The target was the chaperone NapD from Enterobacterales: MSNEMWHVCGLVVQAKPEAVPAVAEALAAMPETEVAATEQEKGKLVVVMQSEDSNALLDRIESARNVAGVLAVSLVYHQQDEQGEDTP

The starting binder was an antibody Fv: VH: QVQLVQSGAEVKKPGSSVKVSCKASGGDFDPLVMHWVRQAPGQGLEWMGIIIFLVDKEYYNQRFKGRVTITADESTSTAYMELSSLRSEDTAVYYCARGGLGEIMSPLLDVWGQGTLVTVSS VL: DIVMTQTPLSLSVTPGQPASISCRSSQSVVFGNTYTLLHWYLQKPGQSPQLLIYEVSNRFSGVPDRFSGSGSGTDFTLKISRVEAEDVGVYYCMQSLRNPLTFGQGTKLEIK

Predicted structure:
């Protein structure tokens, strides 16, 4: 199969506790980005991003790093999934 | 001064299970992820899996899938690794390691536990 | 799985002399043409592994500057400019791009 497989990455985002709601809203507005969980009191968010294009995925990760109130973004997994195998 | 403290050494019979604990303590840091890595005597390092504390989500090395269960208790900053259907080749030192919050896109294994020797003998 | 292959597997060095360890990955470990997720660990005798170098060439906190890393694509090198007695142990490269995370076989460094 080609290098055009689907990419999935999981991110842990650290933010100031008071900024978590605004950060979550900004991240959720990004393409193919889901805020999977937040723990506001500890300033943590778990974010899942997906893309066919790893450069677009990286640009999106860097954009997340620049959201106001974000202190750190860590990649905790990356998986390149091939298209599902379908047999009759 | 963040430390990962693991439970003590265990001796097990083939076919049984072992559960190793790993508690993060010290400093103001609350771990976000925990990895498990093992090392058979005289051998190299083998990654077993990772858990993301906040969402209780785990991913495994497929060669252990079906036998390993990684769990966590975020409230106590403790991760657990349970390996079932033990065989003699599972004799190893089992390490937990923290995935640090780097400024870079890397799940660094920057703080390691002291290791837990699990011996499987008949 | 991405296979990490180290050479040599064993190295005996006179104190004060340089040492060089190679690591080759079976696939690219580069994310988004920007980040190369290749790291180096040292396990001293009787100890847990410790991080030395992350993302090819960045020394982790507290690591002496005699350690340096380089490389690109699939070929990477760890160098020690002047080996000291405390550098004895087993060195591992590791990739963190893709599950499962994989380590090289290790390179044992000894003082002769």
């Amino acid at each position: 199969m080609s290098n055009e497989m689907w990419h999935v990455c999981g991110l842990v985002v650290q933010a100031k506790p008071e900024a978590v709601p605004a950060v979550a809203e900004a991240l959720a507005a990004m393409p193919e980005t889901e805020v999977a969980a937040t723990e506001q009191e500890k300033g943590k968010l778990v974010v899942v991003m997906q893309s066919e294009d790893s450069n677009a995925l990286l640009d999106r990760i860097e954009s997340a790093r620049n959201v106001a109130g974000v202190l750190a973004v860590s990649l905790v997994y990356h998986q390149q999934d091939e298209q599902g195998e379908d047999t009759p | 001064q963040v430390q990962l403290v693991q439970s003590g050494a265990e001796v097990k019979k083939p076919g049984s299970s072992v559960k190793v604990s790993c508690k993060a303590s010290g400093g103001d840091f609350d771990p976000l992820v925990m990895h498990w890595v093992r090392q058979a005597p005289g051998q190299g390092l083998e990654w077993m899996g990772i858990i993301i504390f906040l969402v209780d989500k785990e991913y495994y090395n497929q060669r252990f899938k079906g036998r390993v269960t990684i769990t966590a208790d975020e409230s106590t900053s403790t991760a657990y690794m349970e390996l079932s259907s033990l065989r003699s080749e599972d004799t190893a030192v089992y390490y937990c390691a923290r995935g640090g919050l780097g400024e870079i896109m890397s799940p660094l294994l920057d703080v390691w536990g002291q290791g837990t020797l699990v011996t499987v003998s008949s | 799985d991405i296979v990490m292959t180290q050479t040599p597997l064993s190295l005996s060095v006179t104190p004060g002399q340089p040492a060089s360890i190679s690591c080759r990955s079976s696939q690219s470990v580069v994310f988004g043409n920007t980040y190369t997720l290749l790291h180096w660990y040292l396990q001293k005798p009787g100890q847990s592994p410790q991080l030395l170098i992350y993302e090819v060439s960045n020394r982790f906190s507290g690591v002496p500057d005699r350690f340096s890393g380089s490389g690109s694509g699939t070929d990477f090198t760890l160098k020690i400019s002047r080996v000291e007695a405390e550098d004895v142990g087993v060195y591992y490269c590791m990739q963190s791009l893709r599950n499962p995370l994989t380590f090289g076989q290790g390179t044992k460094l000894e003082i002769k």

The site spanned NapD's strands, including V12, V46 and the stretch from V73 to Q80, and a helix bearing L58, I61 and E62. Antibody residues are labelled heavy or light, unlabelled residues are NapD's, and numbering is sequential along each chain. Every structure and binding effect here was computed, not measured.

## Candidate 1

Introducing heavy I104F/light R98L gave an improvement in predicted binding. Heavy I104 had only grazed R65, whereas phenylalanine packed against it. At light 98, leucine settled against H78 and Q80, which arginine had hardly reached. Either closer fit could explain the gain, and this candidate became the parent, the base for further substitutions.

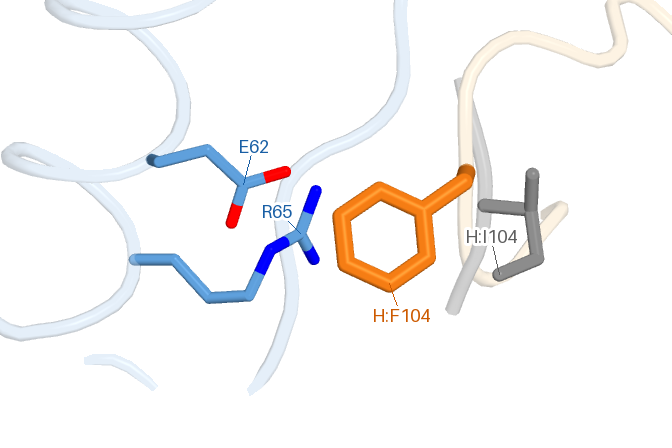
Heavy I104F, with the old side chain gray, the new one orange, and NapD's E62 and R65 blue. Each close-up shows one of several predicted models, with close polar atoms joined by dashes; the description keeps to bonds found in a majority of the models.

## Candidate 2

The heavy F29P change seemed to do nothing to predicted binding. Neither residue at this CDR-H1 position made steady contact with NapD, and the parent was kept.

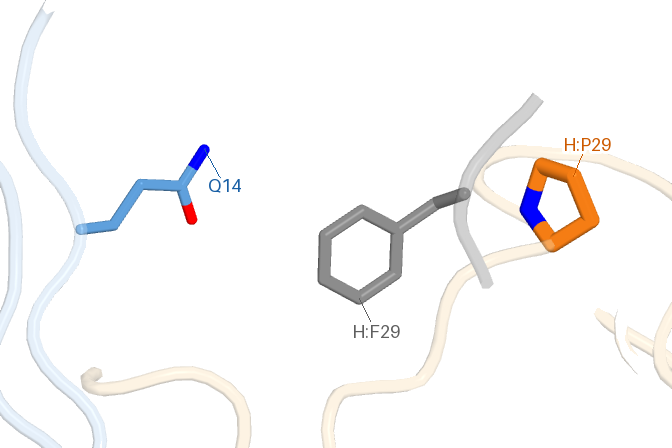
Heavy F29P, shown with Q14.

## Candidate 3

Introducing heavy F29V/heavy E103L/light F31L was predicted to leave binding intact. Heavy L103 packed against I61 and formed backbone hydrogen bonds with V73 and L75, where glutamate had only brushed V73. Light 31, however, traded L57, L58, I61 and H78 for S54, while heavy 29 stayed out of contact. Gain and loss may have cancelled, and the parent stayed.

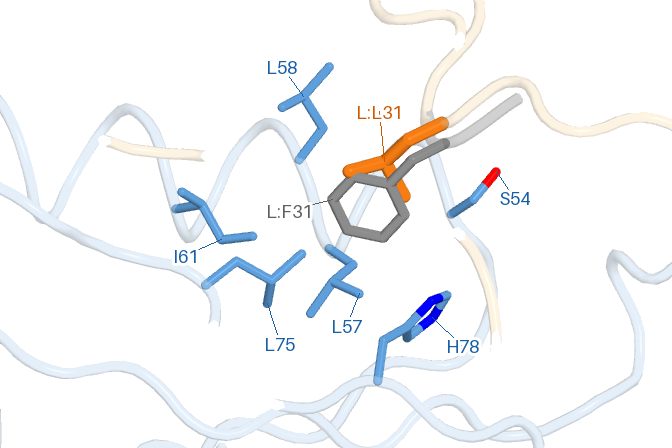
Light F31L, shown with S54, L57, L58, I61 and H78.

## Candidate 4

With heavy G102W/light F31L/light N99Q came no shift in modelled binding. Tryptophan reached V12, V13, Q14 and A72, well beyond glycine's light touch on S74. Light Q99 preserved asparagine's contacts with Y77 and H78, but light L31 only skimmed the helix. New packing again may have offset the lost ring, and nothing was carried forward.

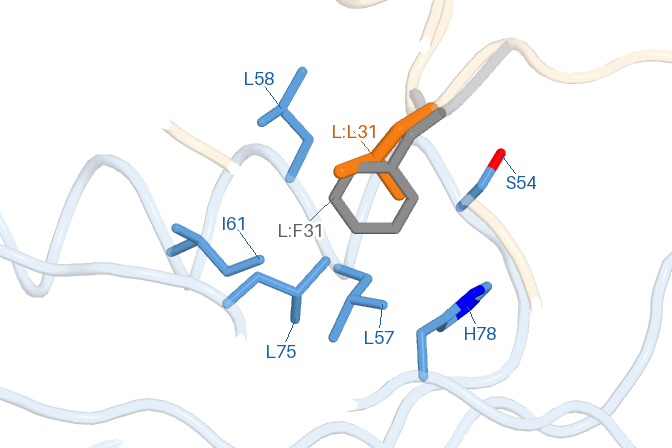
Light F31L, shown with S54, L57, L58 and L75.

## Candidate 5

The heavy F104R/light G32W/light L98T change appeared to hurt predicted binding and was dropped. The complex could not be modelled reliably, so the new contacts are unknown. Plausibly, arginine disfavored the similarly charged R65, tryptophan crowded the helix where glycine had sat, or threonine lost leucine's packing against H78 and Q80.

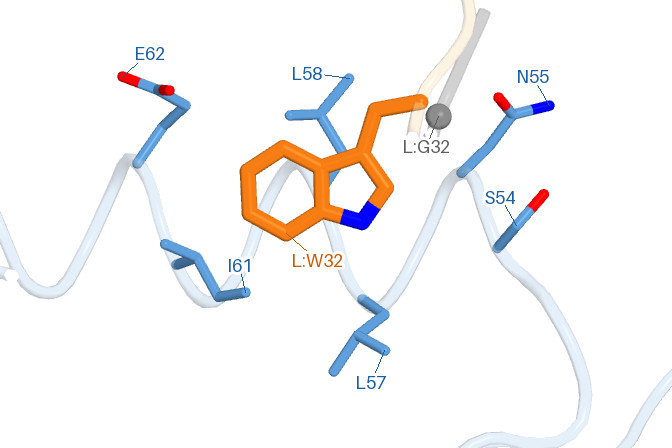
Light G32W, shown with S54, N55 and L58.

## Candidate 6

Introducing heavy F29Y left computed binding about where it was. Tyrosine, like phenylalanine, found no lasting partner on NapD, and the parent stood.

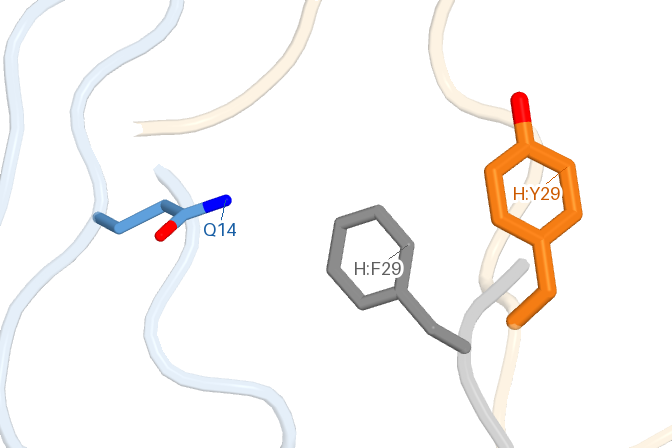
Heavy F29Y, shown with Q14.

## Candidate 7

Combining heavy L32Y/heavy Y59D/light G32N brought a decline in predicted binding. Heavy Y32 kept K44 but lost V12, and heavy D59 exchanged packing against Y77 for a hydrogen bond to Q79. Light N32 engaged N55 and L58 more closely than glycine had. The lost hydrophobic packing may have outweighed these additions, and the parent was retained.

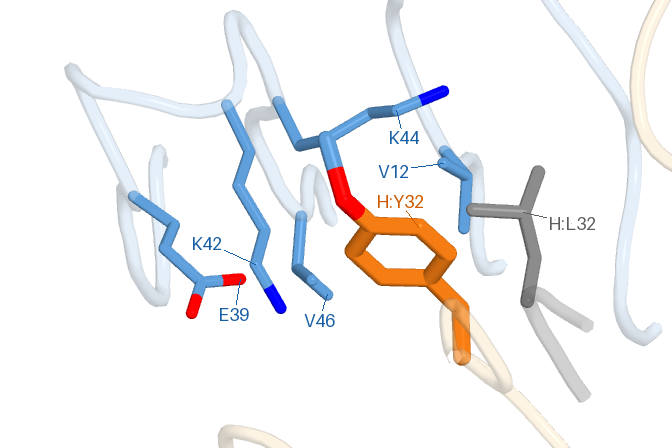
Heavy L32Y, shown with V12 and K44.

## Candidate 8

The light N99L change seemed to help predicted binding greatly. In CDR-L3, asparagine had packed against Y77 and shared a backbone hydrogen bond with H78. Leucine gave up that bond but lay against both Y77 and Q79. Heavy Y59 also gained Q79, and heavy P107 gained L75, suggesting that a nonpolar side chain here seated the antibody better along the strand. This became the parent.

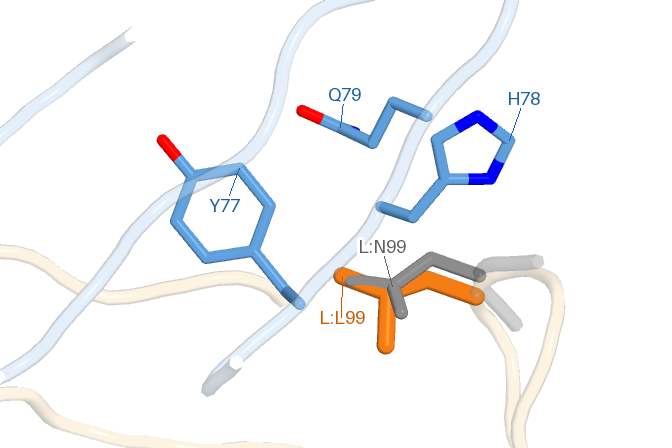
Light N99L, shown with Y77, H78 and Q79.

## Candidate 9

Introducing heavy F29E was predicted to leave binding essentially unchanged. Glutamate engaged NapD no more than phenylalanine had, and it was not adopted.

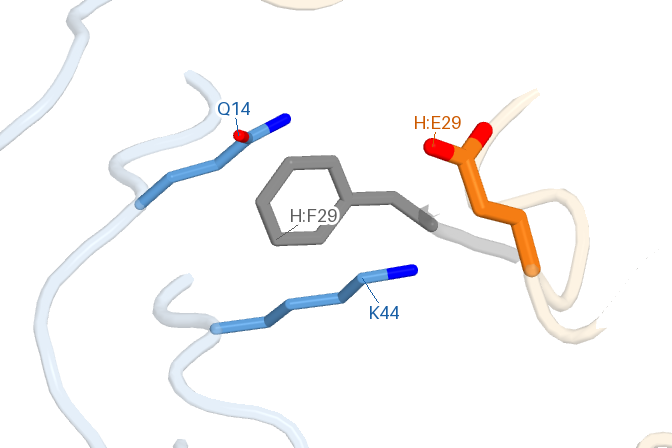
Heavy F29E, shown with Q14 and K44.

## Candidate 10

Heavy G102I produced a decline in modelled binding and was set aside. Glycine's backbone hydrogen bond to S74 gave way to a glancing contact. Since tryptophan had been tolerated here in another combination, isoleucine's branching near the backbone may have mattered more than bulk.

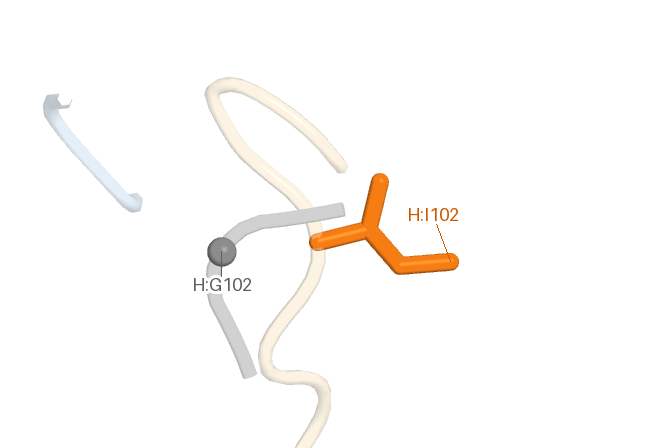
Heavy G102I, with the old binder laid onto the new pose and no NapD residue close enough to draw.

## Candidate 11

The heavy M105L/light F31Y/light L97A change appeared to hurt predicted binding badly. Light Y31 held L58 and H78 but lost S54, L57, I61 and L75, perhaps because its hydroxyl suited this largely nonpolar patch poorly. Light A97 kept the backbone bond to H78 without leucine's packing. Heavy L105 retained I61 and added L75, evidently too little compensation. The parent stayed.

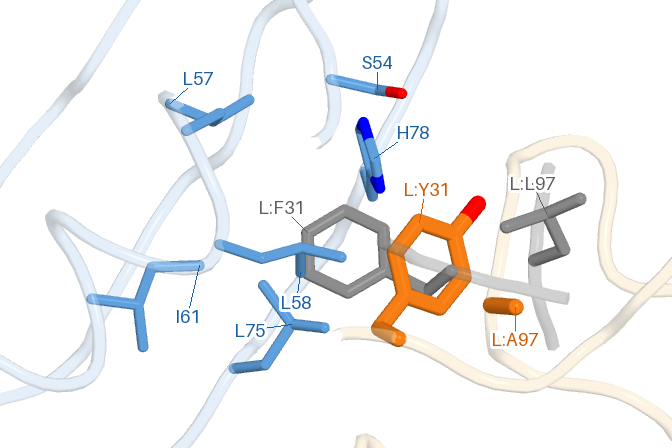
Light F31Y/light L97A, shown with L58, I61, L75 and H78.

## Candidate 12

Introducing heavy I52F/light F31L/light Y35R was predicted to lower binding sharply. Heavy F52 kept isoleucine's partners, V46, V76 and Y77, but light L31 retained only L58 and H78. Light R35 lost tyrosine's hydrogen bond to E62 and formed no salt bridge in its place. Packing against Q79 also receded elsewhere. A looser hold on the helix probably contributed, and the set was dropped.

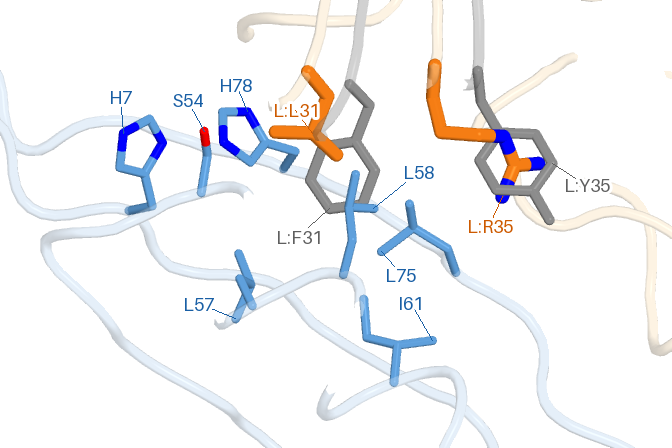
Light F31L/light Y35R, shown with L57, L58, I61 and H78.

## Candidate 13

With heavy F29T/heavy V55D came no real shift in predicted binding. Heavy 29 remained out of contact. Aspartate largely surrendered valine's packing against A36, A37 and V46, and light Y35 lost its bond to E62. The contacts do not explain why this cost so little. The parent was kept.

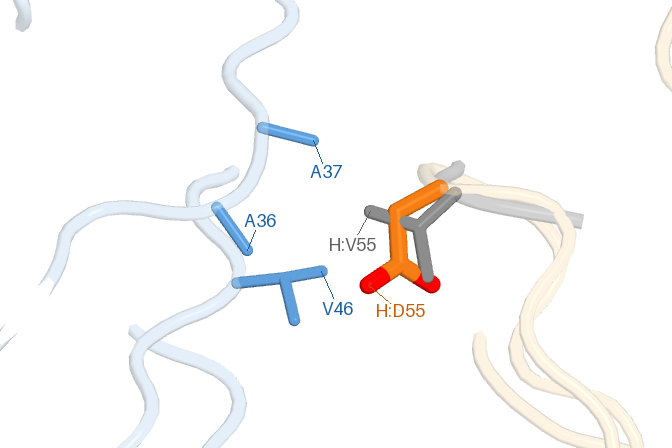
Heavy V55D, shown with A36, A37 and V46.

## Candidate 14

The heavy Y59V/light L97E change seemed to make no difference to computed binding. Valine kept Q79 but lost tyrosine's packing and hydrogen bond with Y77. Glutamate preserved the backbone bond to H78 and replaced leucine's packing with another hydrogen bond, possibly compensating. Neither was carried forward.

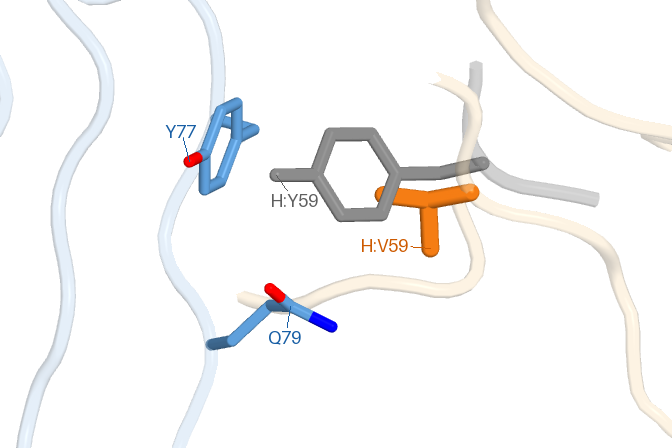
Heavy Y59V, shown with Y77 and Q79.

## Candidate 15

Introducing heavy L32V/heavy M105S lowered predicted binding. Heavy V32 still met V12 and K44, but serine lost methionine's contact with I61. Heavy F104 picked up I61 and L75 while heavy P107 let go of L75 and V76. Disturbed CDR-H3 packing seemed the likelier cause, though it was not isolated. The parent stood.

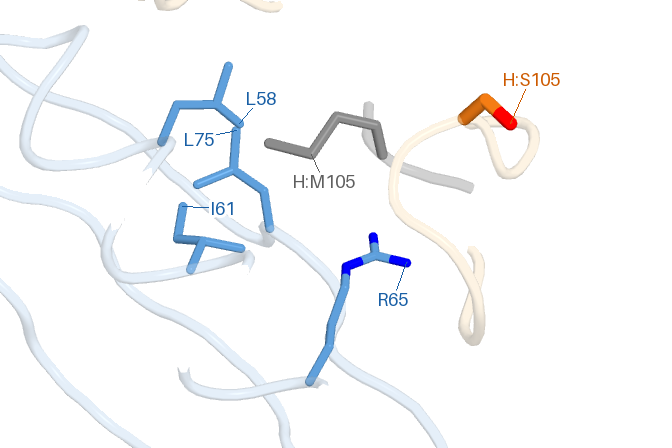
Heavy M105S, shown with L58, I61, R65 and L75.

## Candidate 16

Combining heavy G99N/heavy F104I/light L37F gave an improvement in modelled binding. Heavy N99 reached V76, where glycine had made no steady contact, and light F37 packed against L75, which leucine had only grazed. Heavy 104, back to its starting isoleucine, touched NapD lightly before and after, while heavy L101 gained V12. Fuller coverage of the hydrophobic strand surface probably helped, and this became the parent.

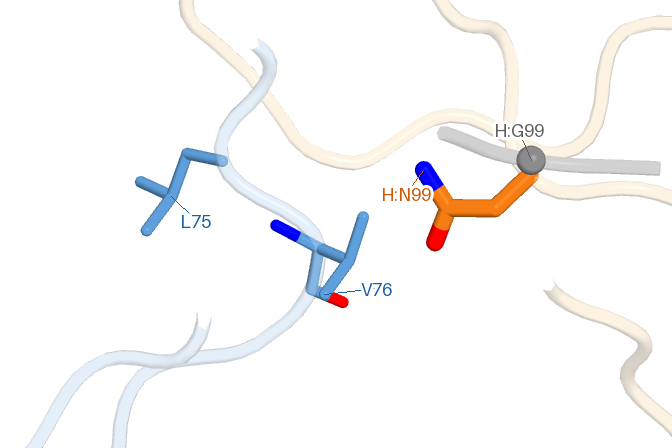
Heavy G99N, shown with L75 and V76.

## Candidate 17

The heavy D30Y/heavy S106M change appeared to do nothing for predicted binding. Tyrosine removed a like-charge pairing with E39, packed against E39, K42 and K44, and made a backbone hydrogen bond to K44. Heavy 106 still only brushed L75, while heavy M105 lost L58 and I61, perhaps cancelling the gain. The parent was retained.

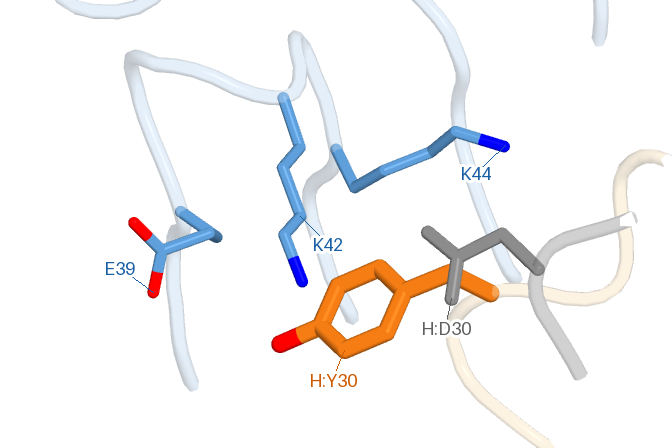
Heavy D30Y, shown with E39, K42 and K44.

## What the predictions favor

The best design was candidate 16, predicted to bind far better than the start and differing from it by heavy G99N/light L37F/light R98L/light N99L: VH: QVQLVQSGAEVKKPGSSVKVSCKASGGDFDPLVMHWVRQAPGQGLEWMGIIIFLVDKEYYNQRFKGRVTITADESTSTAYMELSSLRSEDTAVYYCARNGLGEIMSPLLDVWGQGTLVTVSS VL: DIVMTQTPLSLSVTPGQPASISCRSSQSVVFGNTYTFLHWYLQKPGQSPQLLIYEVSNRFSGVPDRFSGSGSGTDFTLKISRVEAEDVGVYYCMQSLLLPLTFGQGTKLEIK

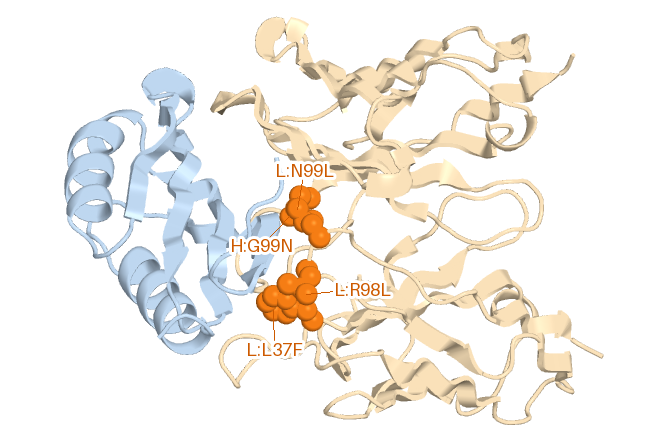
The final complex, with NapD pale blue, the antibody pale orange, and side chains that differ from the start as orange spheres.

The predictions favor mostly nonpolar packing along NapD's strand from L75 to Q80. Leucine at light 99, against Y77 and Q79, had the clearest support because it was tested alone. Light L98, light F37 and heavy N99 covered the same strand but arrived in combinations. Backbone hydrogen bonds from heavy G102 to S74 and light L97 to H78 accompanied this packing, with heavy I52 and heavy L54 covering nearby V46.

On the helix, the models favor phenylalanine at light 31, tyrosine at light 35 facing E62, and a long nonpolar side chain at heavy 105 against I61. Leucine at light 31 was tolerated only alongside new contacts elsewhere.

The predictions argue against isoleucine at heavy 102. Less certainly, since these came in groups, they discourage tyrosine at light 31, arginine at light 35, serine at heavy 105, and replacing light G32 or heavy L32. Heavy 29 stayed off the interface and offered no apparent gain with any side chain tried.